The binder, a nanobody, covers one face of a helix, the neighbouring strands and nearby loop residues on a DUF559 domain-containing protein from Alphaproteobacteria. All structures and outcomes below are computed rather than measured, so real binding may differ.

Target sequence: MVEKRLTGTARKLRGDPTEAEKMLWTRLRAGQIDGFKFVRQFPIGAHVADFACRGARLVIELDGGQHASSDSDAPRTALIEAHGYRVIRFWNHDVLANMDGVLESIRAELMLARNRGPLLP

Starting nanobody: EVQLVESGGRLVRTGGSLRLSCAASGSTSSIRPVGWFRQAPGKEREVVALIGWNSGETWHADFVKGRFTISRDNAKNTVYLQMNSLKPEDTAVYYCAAFVVRRGSPYWGQGTQVTVSS

The predicted pose of the binder on its target:
């Protein structure tokens, strides 16, 4: 069930991160990727992003694969971008089966963000 | 499904210049960044430069900064690498790679050989 943003308490009561979210977090946490700091479950507008790096203005979202159309993502992407964030997405199965490729893609986006000029805190 | 075709690699003397091209076709609306990578014999492939497909933001590795410039032509779905002040250590096969929405692995071109002679 895909729900519109629930209250923070309701989301917490419903569950644990998916296995893909847990696996990716072990690689993002504690500034492991070139010192970039990520947080989980980041509120942005009416949405909660799976992961965000505020210093790079980057949001990462993981998808279970049932809604594969880029058209169905466009409104959500536009809202997140209106708040100054770039959105990248990965299939859960790629995170589980090809973490190295996922991290390479994330690093590429972070490298581009570093050269955007003053995006510093 | 993105296909990438590199071109422009050739033999050039030290101090010379080359422009490499990477033409993208297929589902190009799904591309996020594109990068140029290179691999010299017996060495691991390394990133040379990156460009945001839509944003046009760029990044260059320190070992090419000031000498190489990545750019794009949106109308032609083509990314370029302008290579100036070439050195023998720039000799390598140059590949472009397209990182696409939701894929963990990029698409790679076939590569183009750049050889810089003394």
């Amino acid at each position: 069930m895909v729900e519109k943003r629930l209250t923070g308490t309701a989301r917490k009561l419903r569950g644990d991160p998916t296995e893909a979210e847990k696996m990716l977090w072990t690689r993002l946490r504690a500034g492991q990727i070139d010192g970039f700091k990520f947080v989980r479950q980041f509120p942005i507008g009416a949405h909660v992003a799976d992961f965000a790096c505020r210093g790079a203005r980057l949001v990462i979202e993981l998808d279970g694969g049932q809604h594969a159309s880029s058209d169905s993502d466009a409104p959500r992407t536009a809202l997140i971008e209106a708040h100054g964030y770039r959105v990248i997405r990965f299939w859960n199965h790629d995170v589980l089966a090809n973490m190295d490729g996922v991290l390479e893609s994330i690093r590429a986006e972070l490298m581009l963000a570093r050269n955007r000029g003053p995006l510093l805190p | 499904e993105v296909q990438l075709v590199e071109s422009g690699g050739r033999l050039v003397r030290t101090g010379g210049s080359l422009r490499l091209s990477c033409a993208a076709s297929g589902s190009t609306s799904s591309i996020r960044p594109v990068g140029w990578f290179r691999q010299a014999p017996g060495k691991e492939r390394e990133v040379v430069a990156l460009i945001g497909w839509n944003s046009g933001e760029t990044w260059h590795a320190d070992f090419v900064k000031g000498r190489f410039t990545i750019s794009r032509d949106n109308a032609k779905n083509t990314v370029y690498l302008q290579m100036n002040s070439l050195k023998p250590e720039d000799t390598a096969v140059y590949y472009c790679a397209a990182f696409v929405v939701r894929r963990g692995s990029p698409y790679w071109g076939q590569g183009t050989q750049v050889t810089v002679s003394s």

Numbering runs sequentially along each chain, not by an antibody scheme. Every swap is in the binder, and each candidate is compared with the parent sequence, meaning the best design so far. Target residues are always labelled as such.

## Candidate 1: Ser105Gly

The binder's Ser105, in CDR3, hydrogen-bonds to target Asn98. Applied to the starting sequence, Ser105Gly strongly favors predicted binding and is carried forward. The glycine backbone bonds to target Ser105 and the backbone of target Gly101, while the binder's Gly104 picks up target Asn98. Removing the side chain probably lets the loop settle against the helix.

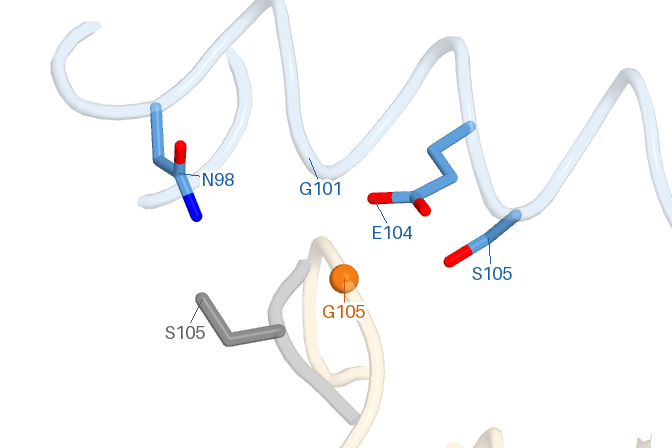
Ser105Gly, with the old residue in gray, the new one in orange and target Asn98, Gly101, Glu104 and Ser105 in blue. In every panel, a dashed line is a polar contact in that particular model; a bond that most other predictions lack is treated as absent in the text.

## Candidate 2: Ile51Phe/Phe99Ile

Ile51 in CDR2 only grazes target Leu112, while Phe99 in CDR3 lies across target Glu104, Ser105 and Ala108. The binder carrying Ile51Phe/Phe99Ile is predicted to fall far short of the parent sequence and is dropped. Phe51 stays peripheral, Ile99 reaches only target Ser105, and CDR3 loses backbone hydrogen bonds overall. I suspect the missing ring at 99, although the swaps aren't separated.

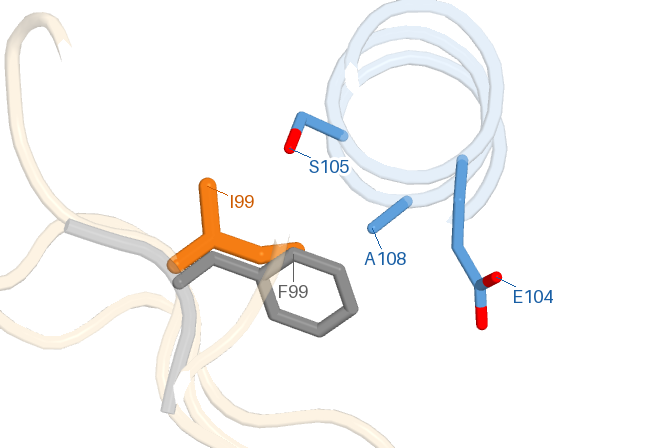
Phe99Ile beside target Glu104, Ser105 and Ala108.

## Candidate 3: Gly104Pro

Gly104 in CDR3 uses its backbone to hydrogen-bond with target Asp94 and Asn98. With Gly104Pro, the binder is expected to bind more avidly, and this becomes the parent sequence. The proline nestles among target Asp94, Asn98, Gly101 and Val102. The binder's Arg103 gains a backbone bond to target Ser105, though its neighbour Arg102 gives up backbone bonds to the target strand. Added packing and a stiffer loop plausibly outweigh that loss.

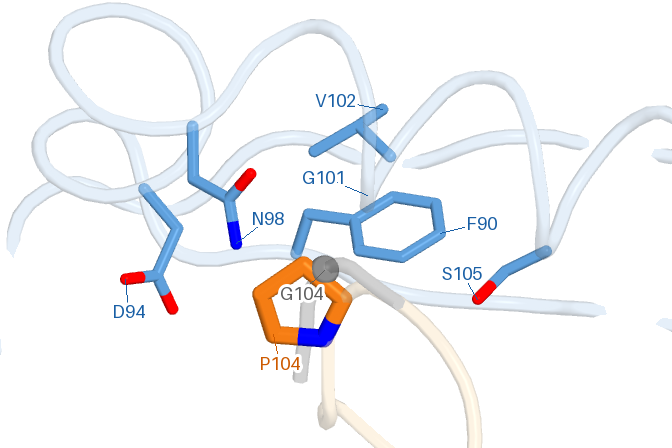
Gly104Pro among target Asp94, Asn98, Gly101 and Val102.

## Candidate 4: Arg103Lys

Arg103 in CDR3 meets target Ser105 through a backbone hydrogen bond. I'd call Arg103Lys neutral for predicted binding, so arginine stays. Lysine makes the same bond, and one long, positive side chain can apparently stand in for another here.

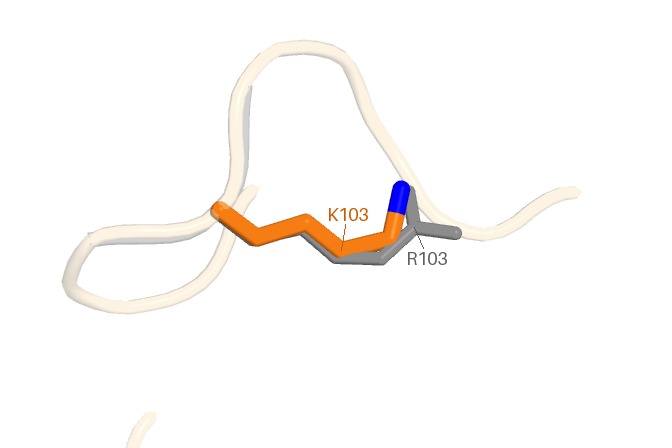
Arg103Lys, with no target residue near enough to draw.

## Candidate 5: Glu57Ser/Arg103His

Glu57 in CDR2 forms salt bridges with target Arg86 and Arg116 and leans on the latter, while the binder's Arg103 bonds to target Ser105. Applied to the parent sequence, Glu57Ser/Arg103His disfavors modelled binding and is set aside. His103 keeps the backbone bond, but Ser57 merely brushes target Leu112. Lost charge pairing is a likely cause, though histidine may contribute.

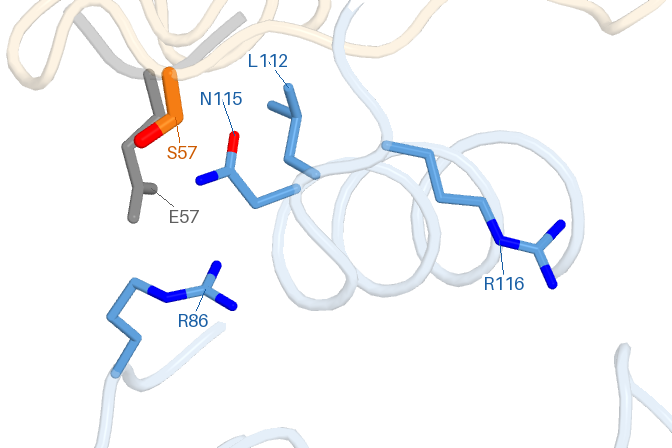
Glu57Ser near target Arg86, Leu112, Asn115 and Arg116.

## Candidate 6: Glu57Trp

Here Glu57, the partner of target Arg86 and Arg116, changes alone. The binder carrying Glu57Trp underperforms the parent sequence in predicted binding, so glutamate stays. Tryptophan rests against the same arginines, and the binder's Arg32 gains a salt bridge to target Glu109 while nearing the positive target Arg86. Aromatic contact seems a poor substitute for a negative charge in this setting.

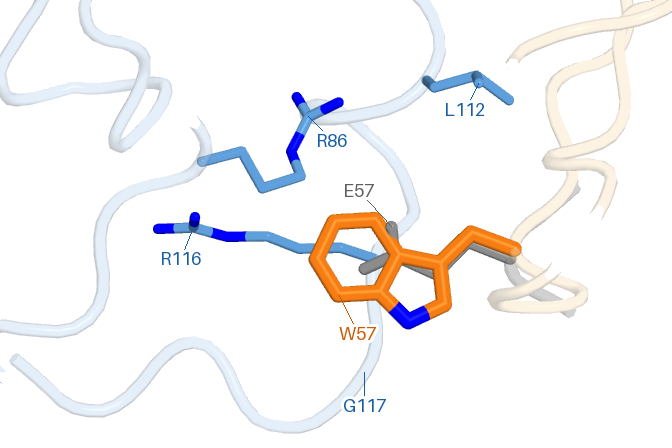
Glu57Trp near target Arg86, Leu112 and Arg116.

## Candidate 7: Arg102Met

Arg102 in CDR3 pairs with target Asp63 and Asp73 and lies along target Trp91 and the like-charged Arg89. With Arg102Met, the binder is expected to bind about as before, and the swap isn't kept. Methionine contacts target Arg89, Phe90 and Trp91. Nonpolar contact and relief from repulsion may offset the lost salt bridges.

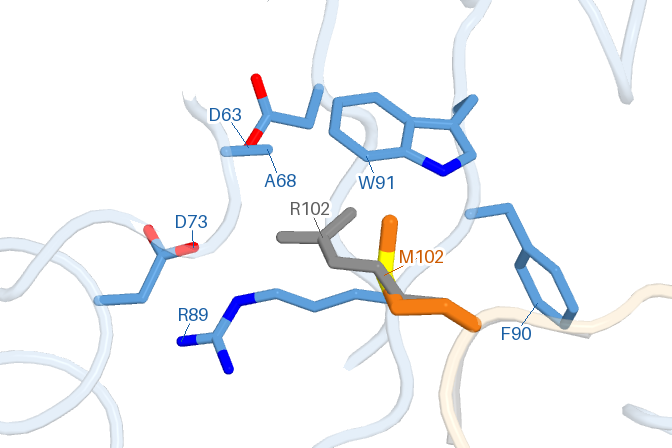
Arg102Met with target Asp63, Asp73, Arg89, Phe90 and Trp91.

## Candidate 8: Gly105Asn

The backbone of Gly105 bonds to target Gly101 and Ser105. I'd call Gly105Asn a loser for predicted binding, and glycine stays. Asparagine trades those bonds for one to target Asn98, much like the starting serine, and the binder's Arg103 loses its hold on target Ser105. A side chain here probably props the loop away from the helix.

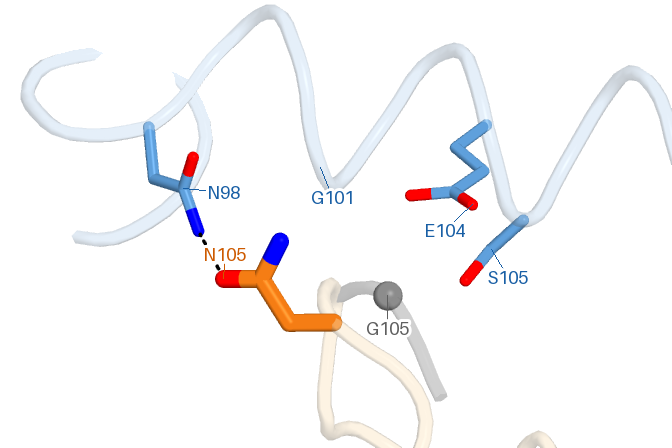
Gly105Asn beside target Asn98, Gly101, Glu104 and Ser105.

## Candidate 9: Pro33Ile/Trp59Ser

Pro33 in CDR1 sits against target Ala108, Glu109 and Leu112, and Trp59 in CDR2 covers target Met111 and Leu112. Applied to the parent sequence, Pro33Ile/Trp59Ser favors predicted binding, and both swaps are carried forward.

Each new residue keeps the old partners, and Ser59 adds a hydrogen bond to the backbone of target Met111. The binder's Arg32 now reaches target Ile88 and Glu109, close to target Arg86. Meanwhile Glu57 in CDR2 loses its salt bridge to target Arg86, and the adjacent Thr58 its backbone bond to target Asn115. Isoleucine may fit the helix better, or the serine bond may help, but neither swap can be credited alone.

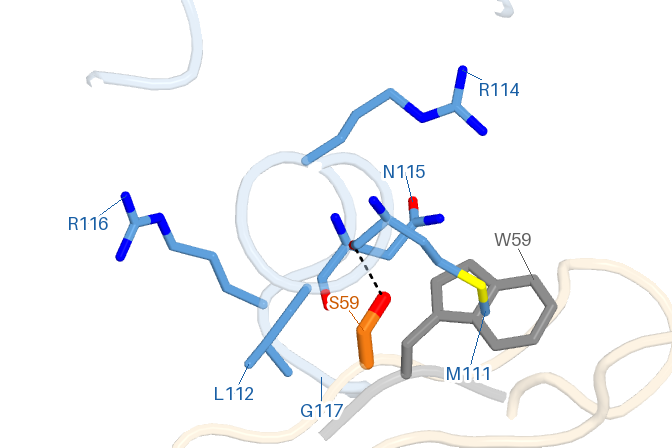
Trp59Ser near target Met111, Leu112, Asn115 and Arg116.

## Candidate 10: Arg102Met

In the updated parent sequence, Arg102 still bridges to target Asp63 and Asp73 beside target Arg89 and Trp91. The binder carrying Arg102Met roughly matches that parent in predicted binding, so arginine remains. Methionine again lies against target Arg89, Phe90 and Trp91, suggesting the same even trade of charge for packing.

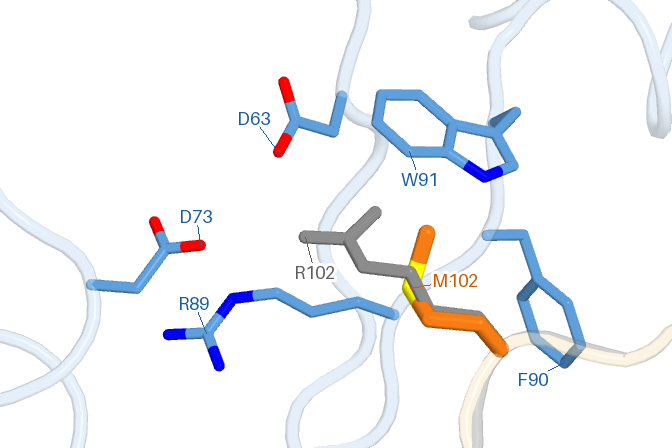
Arg102Met among target Asp63, Asp73, Arg89, Phe90 and Trp91.

## Candidate 11: Glu57Leu

Glu57 now pairs only with target Arg116. With Glu57Leu, the modelled binder may well bind just as before, and the parent sequence stands. Leucine makes only glancing contact with target Leu112. Glutamate may matter less now that its link to target Arg86 is already gone.

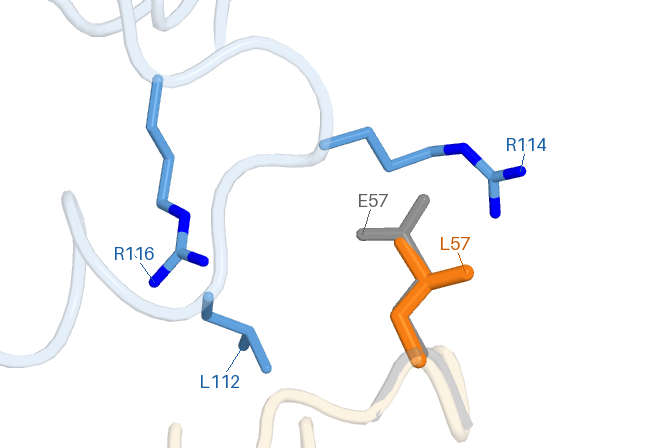
Glu57Leu near target Leu112, Arg114 and Arg116.

## Candidate 12: Glu57Asn

This swap replaces the same glutamate, opposite target Arg116, with a shorter, uncharged amide. I'd call Glu57Asn neutral for computed binding, and it isn't adopted. Asparagine hardly reaches target Leu112 and Arg116. Since polar and greasy replacements fare alike, the remaining salt bridge probably adds little.

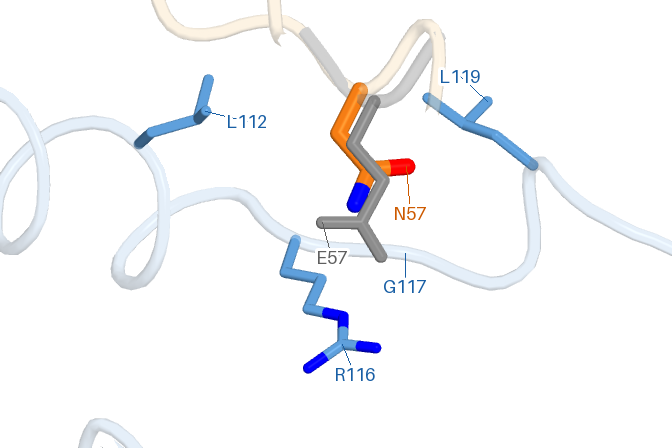
Glu57Asn near target Leu112, Arg116, Gly117 and Leu119.

## Candidate 13: Phe99Lys

The ring of Phe99 spans target Glu104, Ser105 and Ala108. Applied to the parent sequence, Phe99Lys strongly disfavors predicted binding and is dropped. Lysine touches target Ser105 and Ala108 but forms no salt bridge with target Glu104. The binder shifts position, and its Arg103 and Gly105 lose their backbone bonds to the helix. A broad, flat ring likely seats CDR3 in a way that a flexible, charged chain cannot.

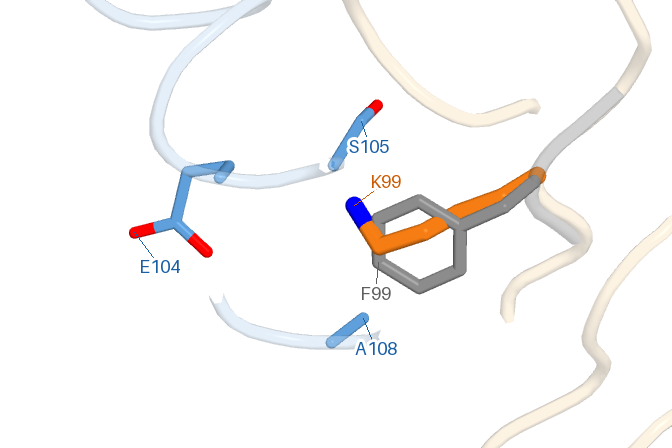
Phe99Lys beside target Glu104, Ser105 and Ala108.

## Candidate 14: Glu57Leu/Ser59Val

In CDR2, Glu57 pairs with target Arg116, while Ser59 touches target Met111 and Leu112 and bonds to the former's backbone. The binder carrying Glu57Leu/Ser59Val is predicted to be about level with the parent sequence, which stays. Leu57 skims target Leu112 and Asn115, and the valine keeps the packing without the hydrogen bond. As Glu57Leu alone is neutral, that bond looks dispensable too.

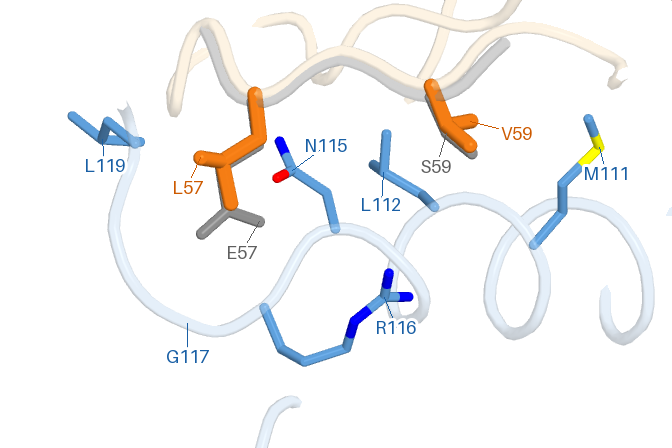
Glu57Leu/Ser59Val near target Met111, Leu112, Asn115 and Arg116.

## Candidate 15: Arg103His/Gly105Tyr

The backbones of Arg103 and Gly105 bond to target Ser105, and the glycine also holds target Gly101. With Arg103His/Gly105Tyr, the binder is expected to bind far less avidly, and neither swap is kept. Those bonds vanish, tyrosine leans on target Asn98, and the binder's Pro104 loses its packing against target Gly101 and Val102. Bulk at 105 is my suspect, given serine and asparagine there, but histidine's share is unresolved.

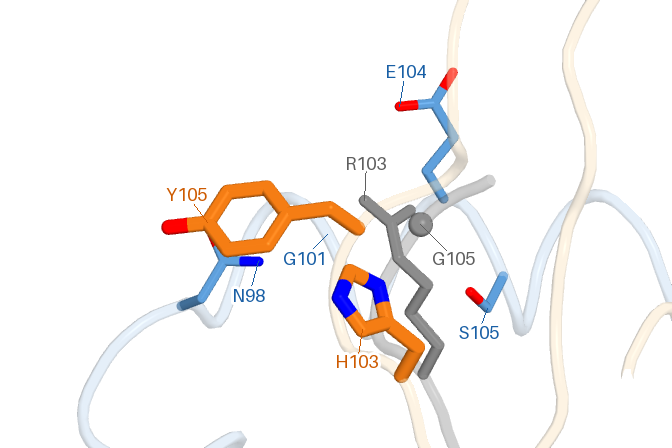
Arg103His/Gly105Tyr with target Asn98, Gly101, Glu104 and Ser105.

## Candidate 16: Arg103Gly

This swap removes the side chain of Arg103, whose contact with target Ser105 runs through the backbone. I'd call Arg103Gly a loser for modelled binding, so arginine stays. Gly103 scarcely meets target Phe90 and Ser105, and the binder's Gly105 loses its backbone bonds, although new bonds appear elsewhere. Since lysine is tolerated, glycine's flexibility is a plausible cause.

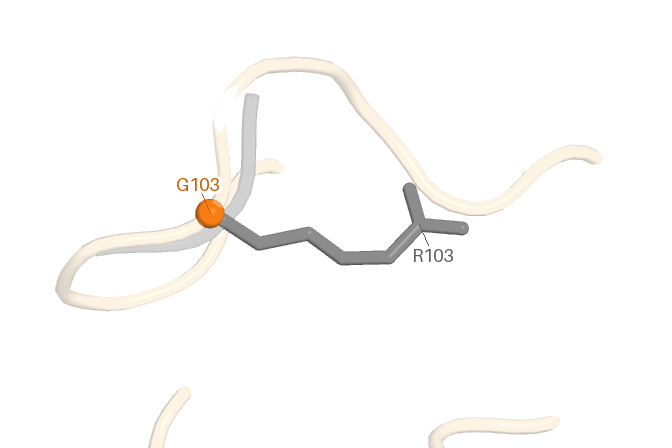
Arg103Gly, with no target residue within drawing range.

## Candidate 17: Arg32Leu

Arg32 in CDR1 rests on target Ile88 and pairs with target Glu109, but sits near the positive target Arg86. Applied to the parent sequence, Arg32Leu is predicted to be binding-neutral and isn't retained. Leucine has only faint contact with target Arg86 and Glu109. The lost attraction and lost repulsion may roughly cancel.

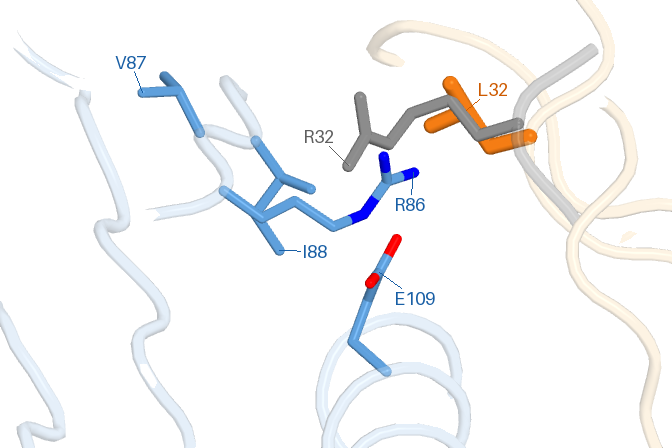
Arg32Leu near target Arg86, Val87, Ile88 and Glu109.

## Candidate 18: Pro104Met

Pro104 is tucked against target Asp94, Asn98, Gly101 and Val102. The binder carrying Pro104Met underperforms the parent sequence by a wide margin in predicted binding, so proline stays. Methionine touches the same residues, and the binder's Glu57 even regains target Arg86, so the contacts don't explain the drop. Proline's compact shape or backbone restraint may be what counts.

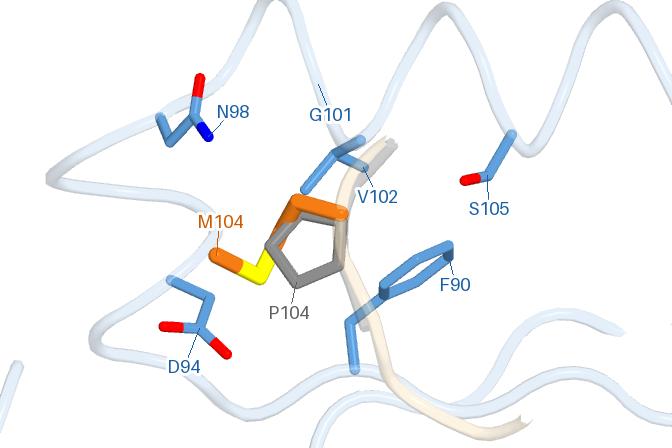
Pro104Met among target Asp94, Asn98, Gly101 and Val102.

## Candidate 19: Gly52Gln/Arg102His

Gly52 in CDR2 just skirts target Leu112, and Arg102 in CDR3 bridges to target Asp63 and Asp73. With Gly52Gln/Arg102His, the binder is expected to bind less avidly, and the pair is dropped. Gln52 meets target Arg86, while the histidine hydrogen-bonds to target Asp63 and lies against target Arg89, Phe90 and Trp91. The binder's Arg32 leaves target Ile88. Either crowding at 52 or histidine compensating for the salt bridges less well than methionine could be responsible.

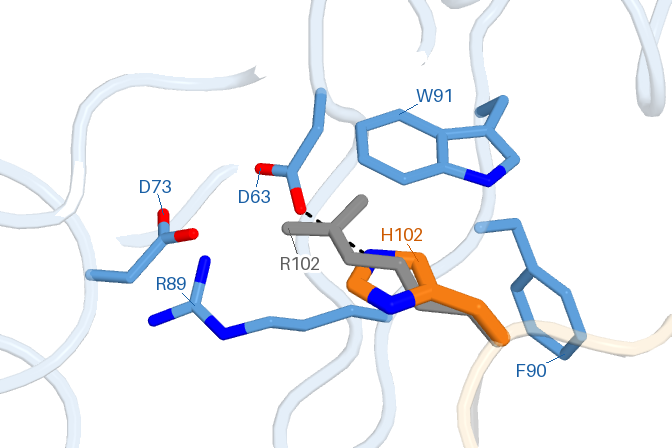
Arg102His with target Asp63, Asp73, Arg89, Phe90 and Trp91.

## The best design and what the target wants

Candidate 9 is the best overall. It carries Pro33Ile/Trp59Ser/Gly104Pro/Ser105Gly, ranks far above the start in predicted binding, and has a confidently modelled interface.

Final nanobody: EVQLVESGGRLVRTGGSLRLSCAASGSTSSIRIVGWFRQAPGKEREVVALIGWNSGETSHADFVKGRFTISRDNAKNTVYLQMNSLKPEDTAVYYCAAFVVRRPGPYWGQGTQVTVSS

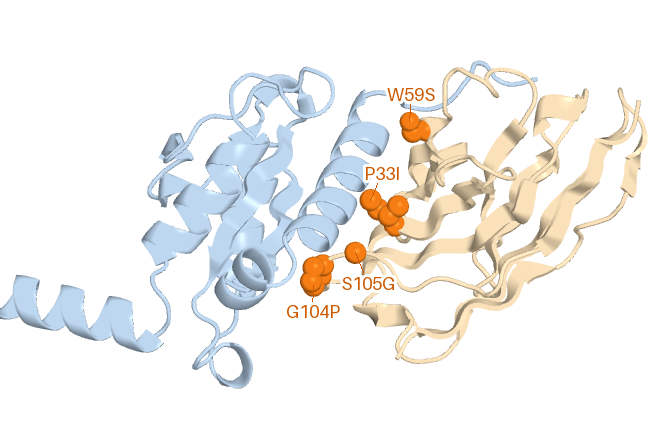
The final complex, with the target in pale blue, the binder in pale orange and side chains that differ from the start as orange spheres.

The predictions chiefly favor a CDR3 seated closely against the target surface from Asp94 to Ala108. In the binder, that means phenylalanine at 99, proline at 104 and glycine at 105, with arginine or lysine at 103. Position 102 does about equally well with arginine facing the target's aspartates or methionine against its strand.

Farther along the helix, around target Ala108, Met111 and Leu112, the binder's Ile33, Val47 and Leu50 supply nonpolar contact. The favored combination there is isoleucine at 33 with a small residue at 59, where valine appears to serve as well as serine. The charges at the rim are more negotiable: position 32 accepts leucine, and Glu57 seems to matter only while it also reaches target Arg86.

The changes to avoid, on these predictions, are giving up the ring at binder position 99, putting glycine at 103, replacing the proline at 104 and adding a side chain at 105.